The starting design is a nanobody modelled against the strands and adjoining loops of an ACT domain-containing protein from a Deltaproteobacteria bacterium. All structures and binding effects described here are computed, not measured.

Starting nanobody: QVQLVETGGGLVQPGGSLRLSCTASGFTVYSNDMTWYRQAPGKQRELVAVILAREDKSNYTDSVRGRFTISRDNTKNMVYLQMNSLKPEDTAVYYCNVFGSGSWGQGTQVTVSS

Target: METLKQLAVFVANRPGTLAQVCQRLAENGVNILGLSVADAVDHAVLRFVVDKPAVALHVLGDAGLLVVDSDIIALQLPNRPGQLSELGRIFAEAGINIEYAYGGMGAPDRIGTLFVKVADIEKAREAVAKSGLETPGK

Structure prediction before any mutation:
Amino acid sequence: METLKQLAVFVANRPGTLAQVCQRLAENGVNILGLSVADAVDHAVLRFVVDKPAVALHVLGDAGLLVVDSDIIALQLPNRPGQLSELGRIFAEAGINIEYAYGGMGAPDRIGTLFVKVADIEKAREAVAKSGLETPGK
Amino acid sequence: QVQLVETGGGLVQPGGSLRLSCTASGFTVYSNDMTWYRQAPGKQRELVAVILAREDKSNYTDSVRGRFTISRDNTKNMVYLQMNSLKPEDTAVYYCNVFGSGSWGQGTQVTVSS
């Protein structure tokens, strides 16, 4: 389990806005590790996990975008039936609410990366470590 | 059942201050991204401030950064916008919202006389 920075980018809900944000990150050597788009009537929130969060925050802020950073956990999970149910059970027993999650589990039987937003990251770290939830011998 | 009621607007001189309040019902302000928007006459509604769900992390558009502060009181289920160093270009109807909602309150008029 890793703790990474997520960037929440609040943008006008217009065609091409996602592409422009992604292009600006690419022009500055920032690689996107995870992306979620939550569409709304007037605006969208783009959630990015990137390899260079400090660079991304600076670049997008200089472009006049409204960006807020926060901590998110990254889990390496195999793509098997019941794996997400097991995550849900482990966190529920530990009293951890999953606020949202995104990412991909990949092809069947391959390792995927799931990004999970929780309030108490250290509690989540302890629960994951005790459970063996992440794939052994990844 | 979601309701948002904005108050605290009024007429103020340039350089003055106002504190806008937003009373929320039907949801908790703690668990949602909360926003302030404004709409000047003849213009589109624009986002001016955001505060993230479950965190005290916020940000602002460049035109208000350093002058406006968004905050919330989770026990009263309220969101605030402290507006300092007001300018005539800040004249608008101000709305709070749950980010992503299509439902708007009546807003509160802020008028900064030139």

Residues are numbered sequentially along each chain, without an antibody numbering scheme. Binder D33, V50, L52 and F99 gather around target F10, and D33 also forms a salt bridge with target R47. CDR2 lies along target L66 to S70 and reaches target E99 and K117, while CDR3 covers target H43 to V45. Each variant carries one or more swaps made on the template, the best design so far.

## Variant 1: L52W and G100W

If the binder undergoes L52W and G100W, its complex is predicted to form far less readily. In the template, L52 in CDR2 rests on target F10 and V68, and G100 in CDR3 grazes target A40 and V41. The variant cannot be placed reliably, and either bulky tryptophan could be responsible.

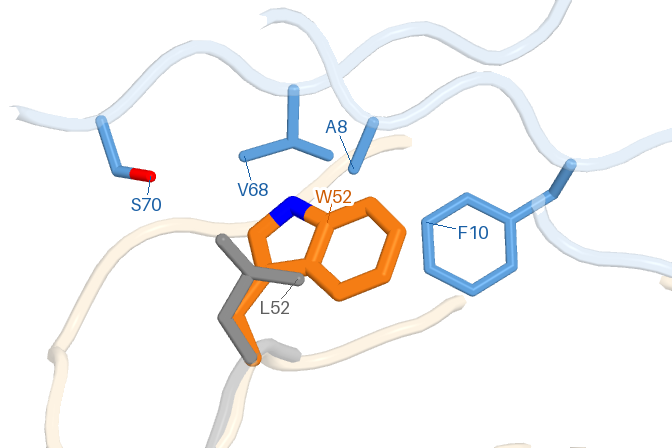
L52W overlaid on the template's pose near target F10 and V68, with the old side chain gray, the new one orange and target residues blue. Only one of the repeated predictions is pictured each time, with dashes for its possible hydrogen bonds; the text counts only contacts that most of the models share.

## Variant 2: V50Y and G100M

In this model, V50Y with G100M appears to leave the binder much worse at binding. V50 in CDR2 sits against target F10 and L66, where tyrosine may not fit. No dependable pose emerges, however, and methionine's share is unknown.

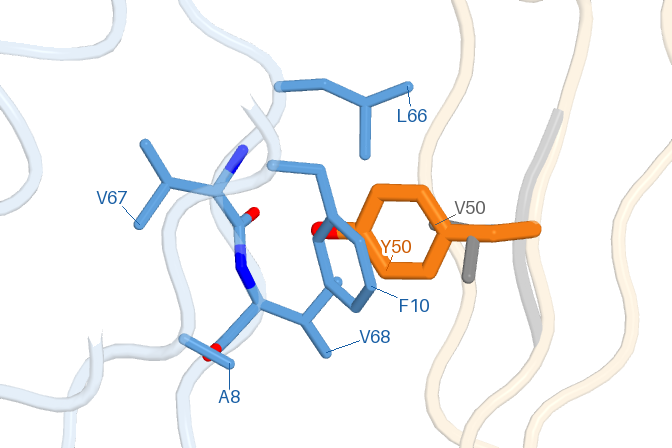
V50Y overlaid on the template's pose, beside target F10 and L66.

## Variant 3: F99Y

The predicted binding call for F99Y is essentially no change, so the template stays. Tyrosine keeps this CDR3 position against target H43, A44 and V45 but loses target F10. The added hydroxyl seems tolerated without benefit.

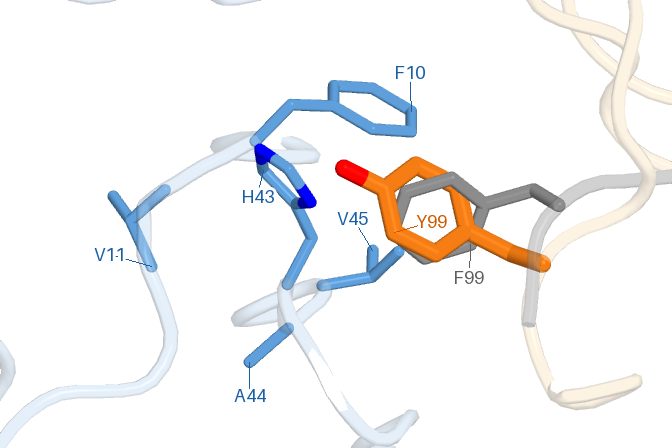
F99Y among target F10, H43, A44 and V45.

## Variant 4: D33F and R54G

With D33F and R54G, the complex is expected to form far less readily. The swaps remove the CDR1 carboxylate paired with target R47 and the CDR2 side chain lying against target E99. Either loss might explain why no convincing pose remains.

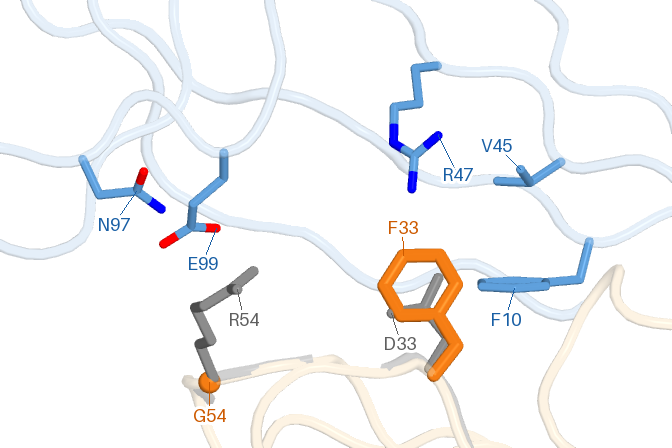
D33F and R54G overlaid on the template's pose, near target F10, R47 and E99.

## Variant 5: G100W

G100W alone appears to improve modelled binding, and it enters the template. Glycine grazed target A40 and V41, and tryptophan only brushes A40, so its own contacts explain little. The benefit may be indirect: binder W104 gains a hydrogen bond to target D42, while F99 exchanges target F10 for A38.

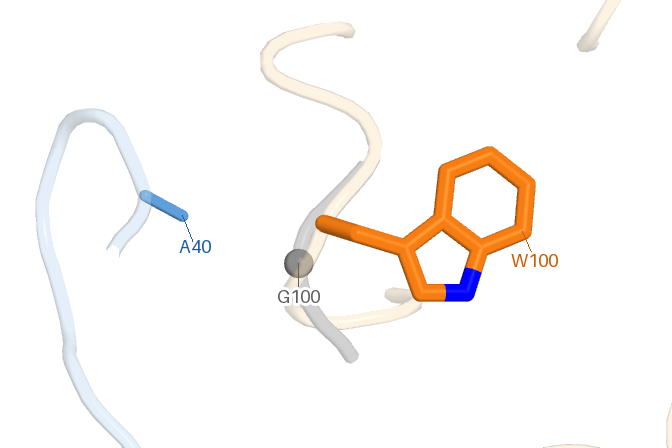
G100W beside target A40.

## Variant 6: L52F

The computed call for L52F is a large loss of binding. Leucine fits against target F10 and V68, whereas phenylalanine leaves the binder without a trustworthy placement. Both are hydrophobic, which suggests that size and shape matter here.

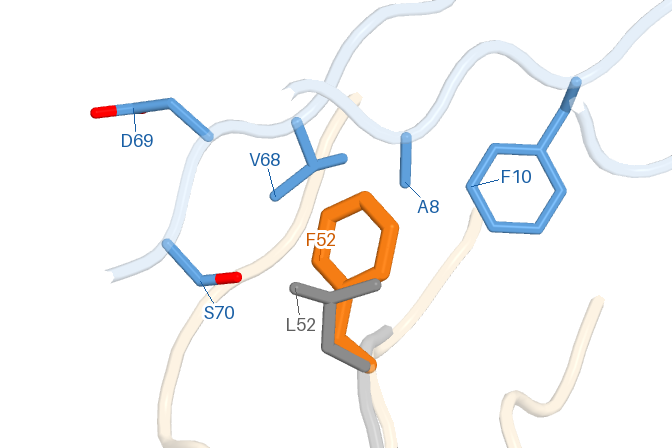
L52F overlaid on the template's pose, near target A8, F10 and V68.

## Variant 7: F99Q and W100R

If the binder takes F99Q and W100R, the complex is predicted to form less readily. F99 lay against target A38, A40 and V45; glutamine meets target H43 and V45, and R100 finds no lasting partner. Replacing an aromatic ring with a polar amide plausibly weakens hydrophobic packing, though the swaps are not separated.

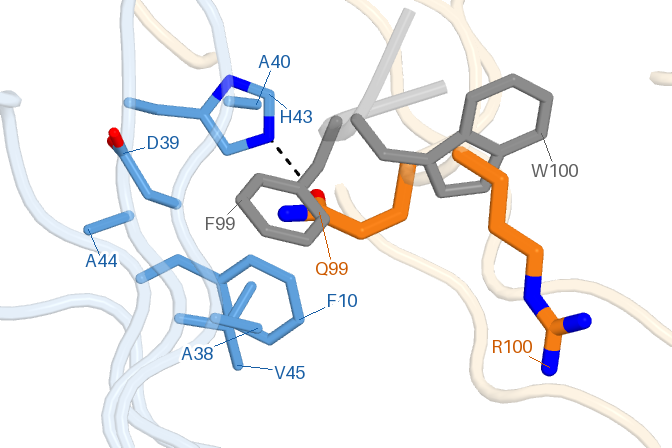
F99Q and W100R near target A38, A40, H43 and V45.

## Variant 8: L52I and K57H

In this model, L52I with K57H leaves binding much poorer, with no settled pose. Binder K57 lies near the like charge of target K5, but also donates a hydrogen bond to the backbone of target D69. Histidine may forfeit that bond, or isoleucine's earlier branching may fit poorly against target F10 and V68.

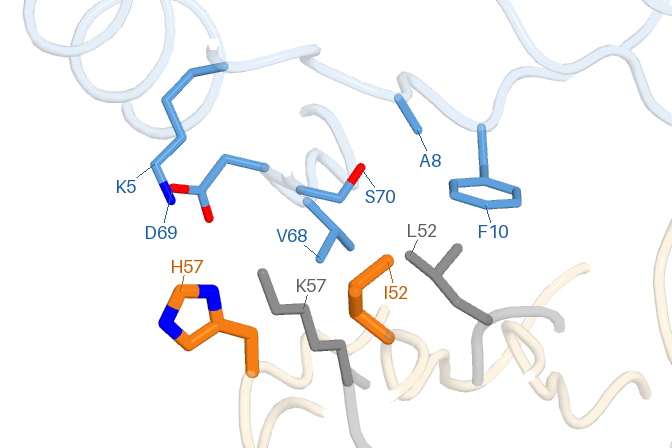
L52I and K57H near target K5, F10, V68 and D69.

## Variant 9: N59M and F99R

For N59M with F99R, the predicted call is a heavy loss. N59 in CDR2 touches target L66 and hydrogen-bonds to the backbone of target V67, a bond methionine's side chain is ill suited to make. Arginine also brings charge to the nonpolar patch under F99. Either could explain the uncertain placement.

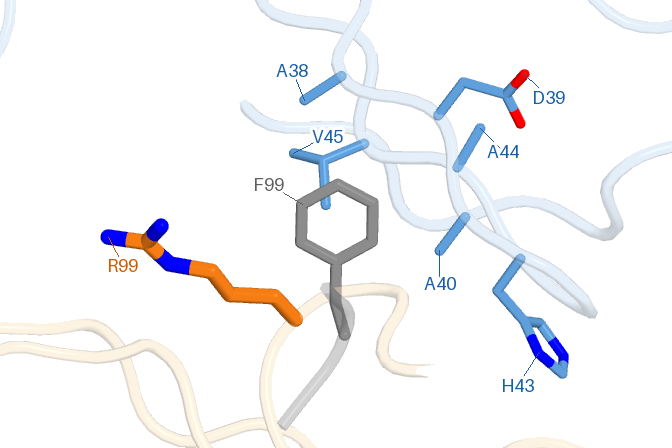
F99R overlaid on the template's pose, near target A38, A40 and V45.

## Variant 10: D33P and R54H

After D33P and R54H, the complex is expected to form far less readily. In the current template, D33 and R54 form salt bridges with target R47 and E99, respectively. Both charges are largely or wholly removed, and proline constrains the backbone, which may explain the lack of a reliable pose.

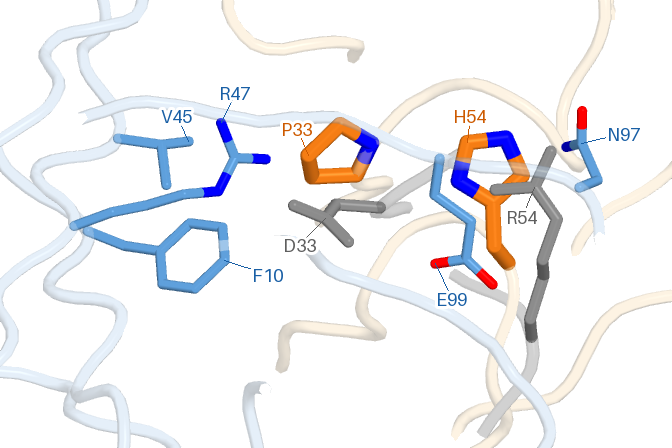
D33P and R54H near target F10, R47 and E99.

## Variant 11: D33F and R54G

Repeated on the template carrying W100, D33F and R54G again leave modelled binding much worse and the pose unresolved. The tryptophan apparently cannot compensate for removing the partners of target R47 and E99.

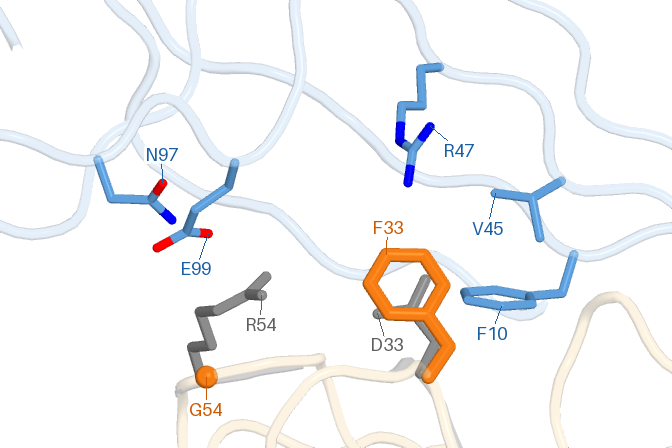
D33F and R54G beside target F10, R47 and E99.

## Variant 12: R54Y and G102S

The computed binding call for R54Y with G102S is a gain, and both join the template. Tyrosine gives up the salt bridge to target E99 but lies against both E99 and target Y100. In CDR3, serine settles against target V41, which glycine only skimmed. Binder T35 also reaches target F10, and E55 gains a hydrogen bond to target S70. Broader packing may outweigh the lost charge pair, though neither swap can take sole credit.

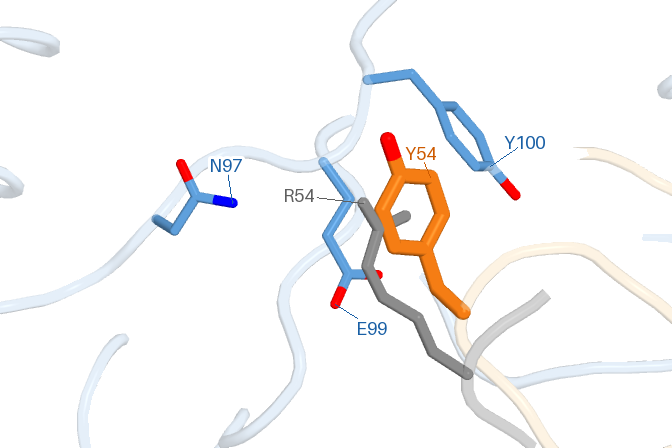
R54Y beside target N97, E99 and Y100.

## Variant 13: Y54H and S102T

If the binder undergoes Y54H and S102T, the complex is predicted to form far less readily. Histidine touches and hydrogen-bonds to target E99 but loses target Y100, while threonine stays against target V41. The lost aromatic contact may contribute, although the contacts hardly explain so large a drop.

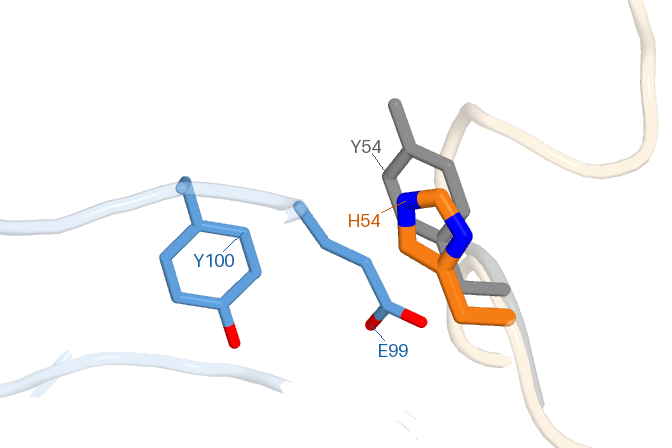
Y54H beside target E99 and Y100.

## Variant 14: L52F and N59V

In this model, L52F with N59V appears to weaken binding greatly. Phenylalanine adds target A8 and V45 to leucine's partners, while valine touches target L66 but loses the hydrogen bond to target V67. Elsewhere, binder D33 slips off target F10 and W104 off target H43. The larger ring's extra contacts may come at the expense of the surrounding fit.

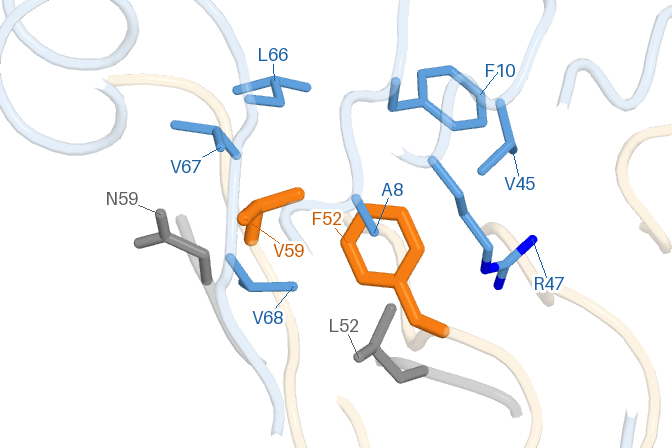
L52F and N59V among target A8, F10, V45, L66 and V67.

## Variant 15: L52W

The predicted call for L52W alone is a large loss, with no credible pose. Together with the phenylalanine results, this suggests that the space beside target F10 and V68 suits leucine but is too tight for an aromatic ring.

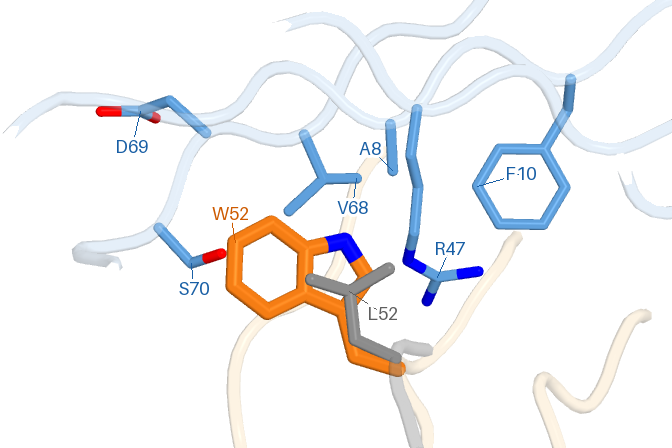
L52W overlaid on the template's pose, near target A8, F10 and V68.

## Variant 16: V50P and W100R

With V50P and W100R, the complex is expected to form more readily, and both are carried forward. Proline keeps target F10 but releases target L66, and arginine has no stable partner. Framework L47 now reaches target F10, binder N97 replaces Y37 in hydrogen bonding to target H43, and K57 loses its bond to target D69. A subtle reseating may underlie the gain, which cannot be assigned to either swap.

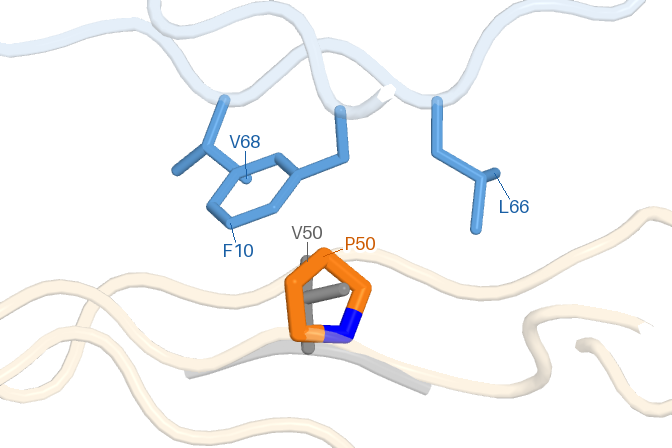
V50P near target F10, L66 and V68.

## Variant 17: Y54R

Y54R appears to leave the modelled binder worse at binding. Arginine touches target E99 without a salt bridge and loses target Y100. Binder R45 gains a salt bridge to target D42 and K57 recovers its bond to target D69, but E55 loses its bond to target S70. This isolated reversal supports tyrosine, probably because it spans both target residues.

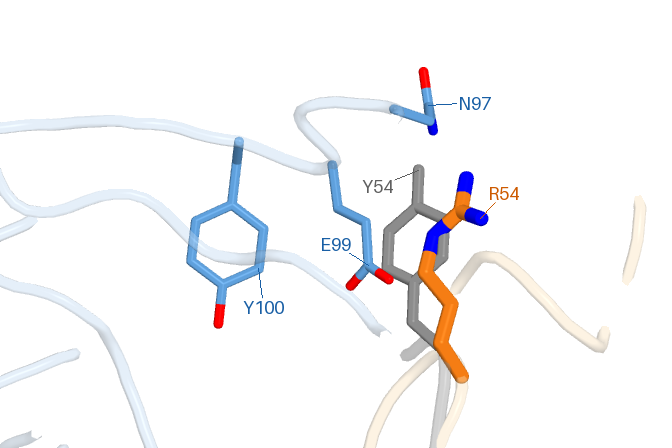
Y54R beside target N97, E99 and Y100.

## What the predictions favor

The best design is variant 16, which carries V50P, R54Y, G100R and G102S relative to the start. It is predicted to bind far better than the starting nanobody, with a confidently modelled interface.

Final nanobody: QVQLVETGGGLVQPGGSLRLSCTASGFTVYSNDMTWYRQAPGKQRELVAPILAYEDKSNYTDSVRGRFTISRDNTKNMVYLQMNSLKPEDTAVYYCNVFRSSSWGQGTQVTVSS

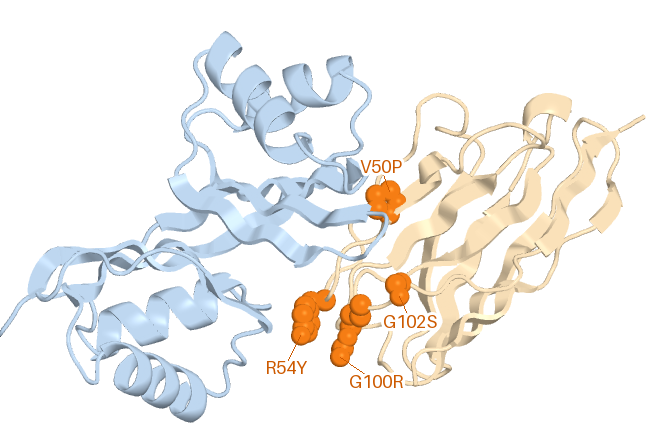
The final complex, with the target pale blue, the binder pale orange and side chains that differ from the start as orange spheres.

The predictions favor a close fit around target F10, supplied by binder D33, T35, L47, P50, L52 and F99. Leucine is preferred at binder position 52, phenylalanine or tyrosine at 99, and tyrosine at 54, against target E99 and Y100. Compact side chains appear suitable at binder 50 and 102, although these were changed only in pairs. Binder position 100 makes little direct contact.

Polar contacts surround this core: binder D33 and E55 pair with target R47 and K117, while binder N59, N97 and W104 hydrogen-bond to target V67, H43 and D42. The predictions argue most clearly against aromatic bulk at binder 52. On the weaker evidence of paired swaps, they also discourage a large ring at 50, glutamine or arginine at 99, and removal of the acid at 33 or the amide at 59.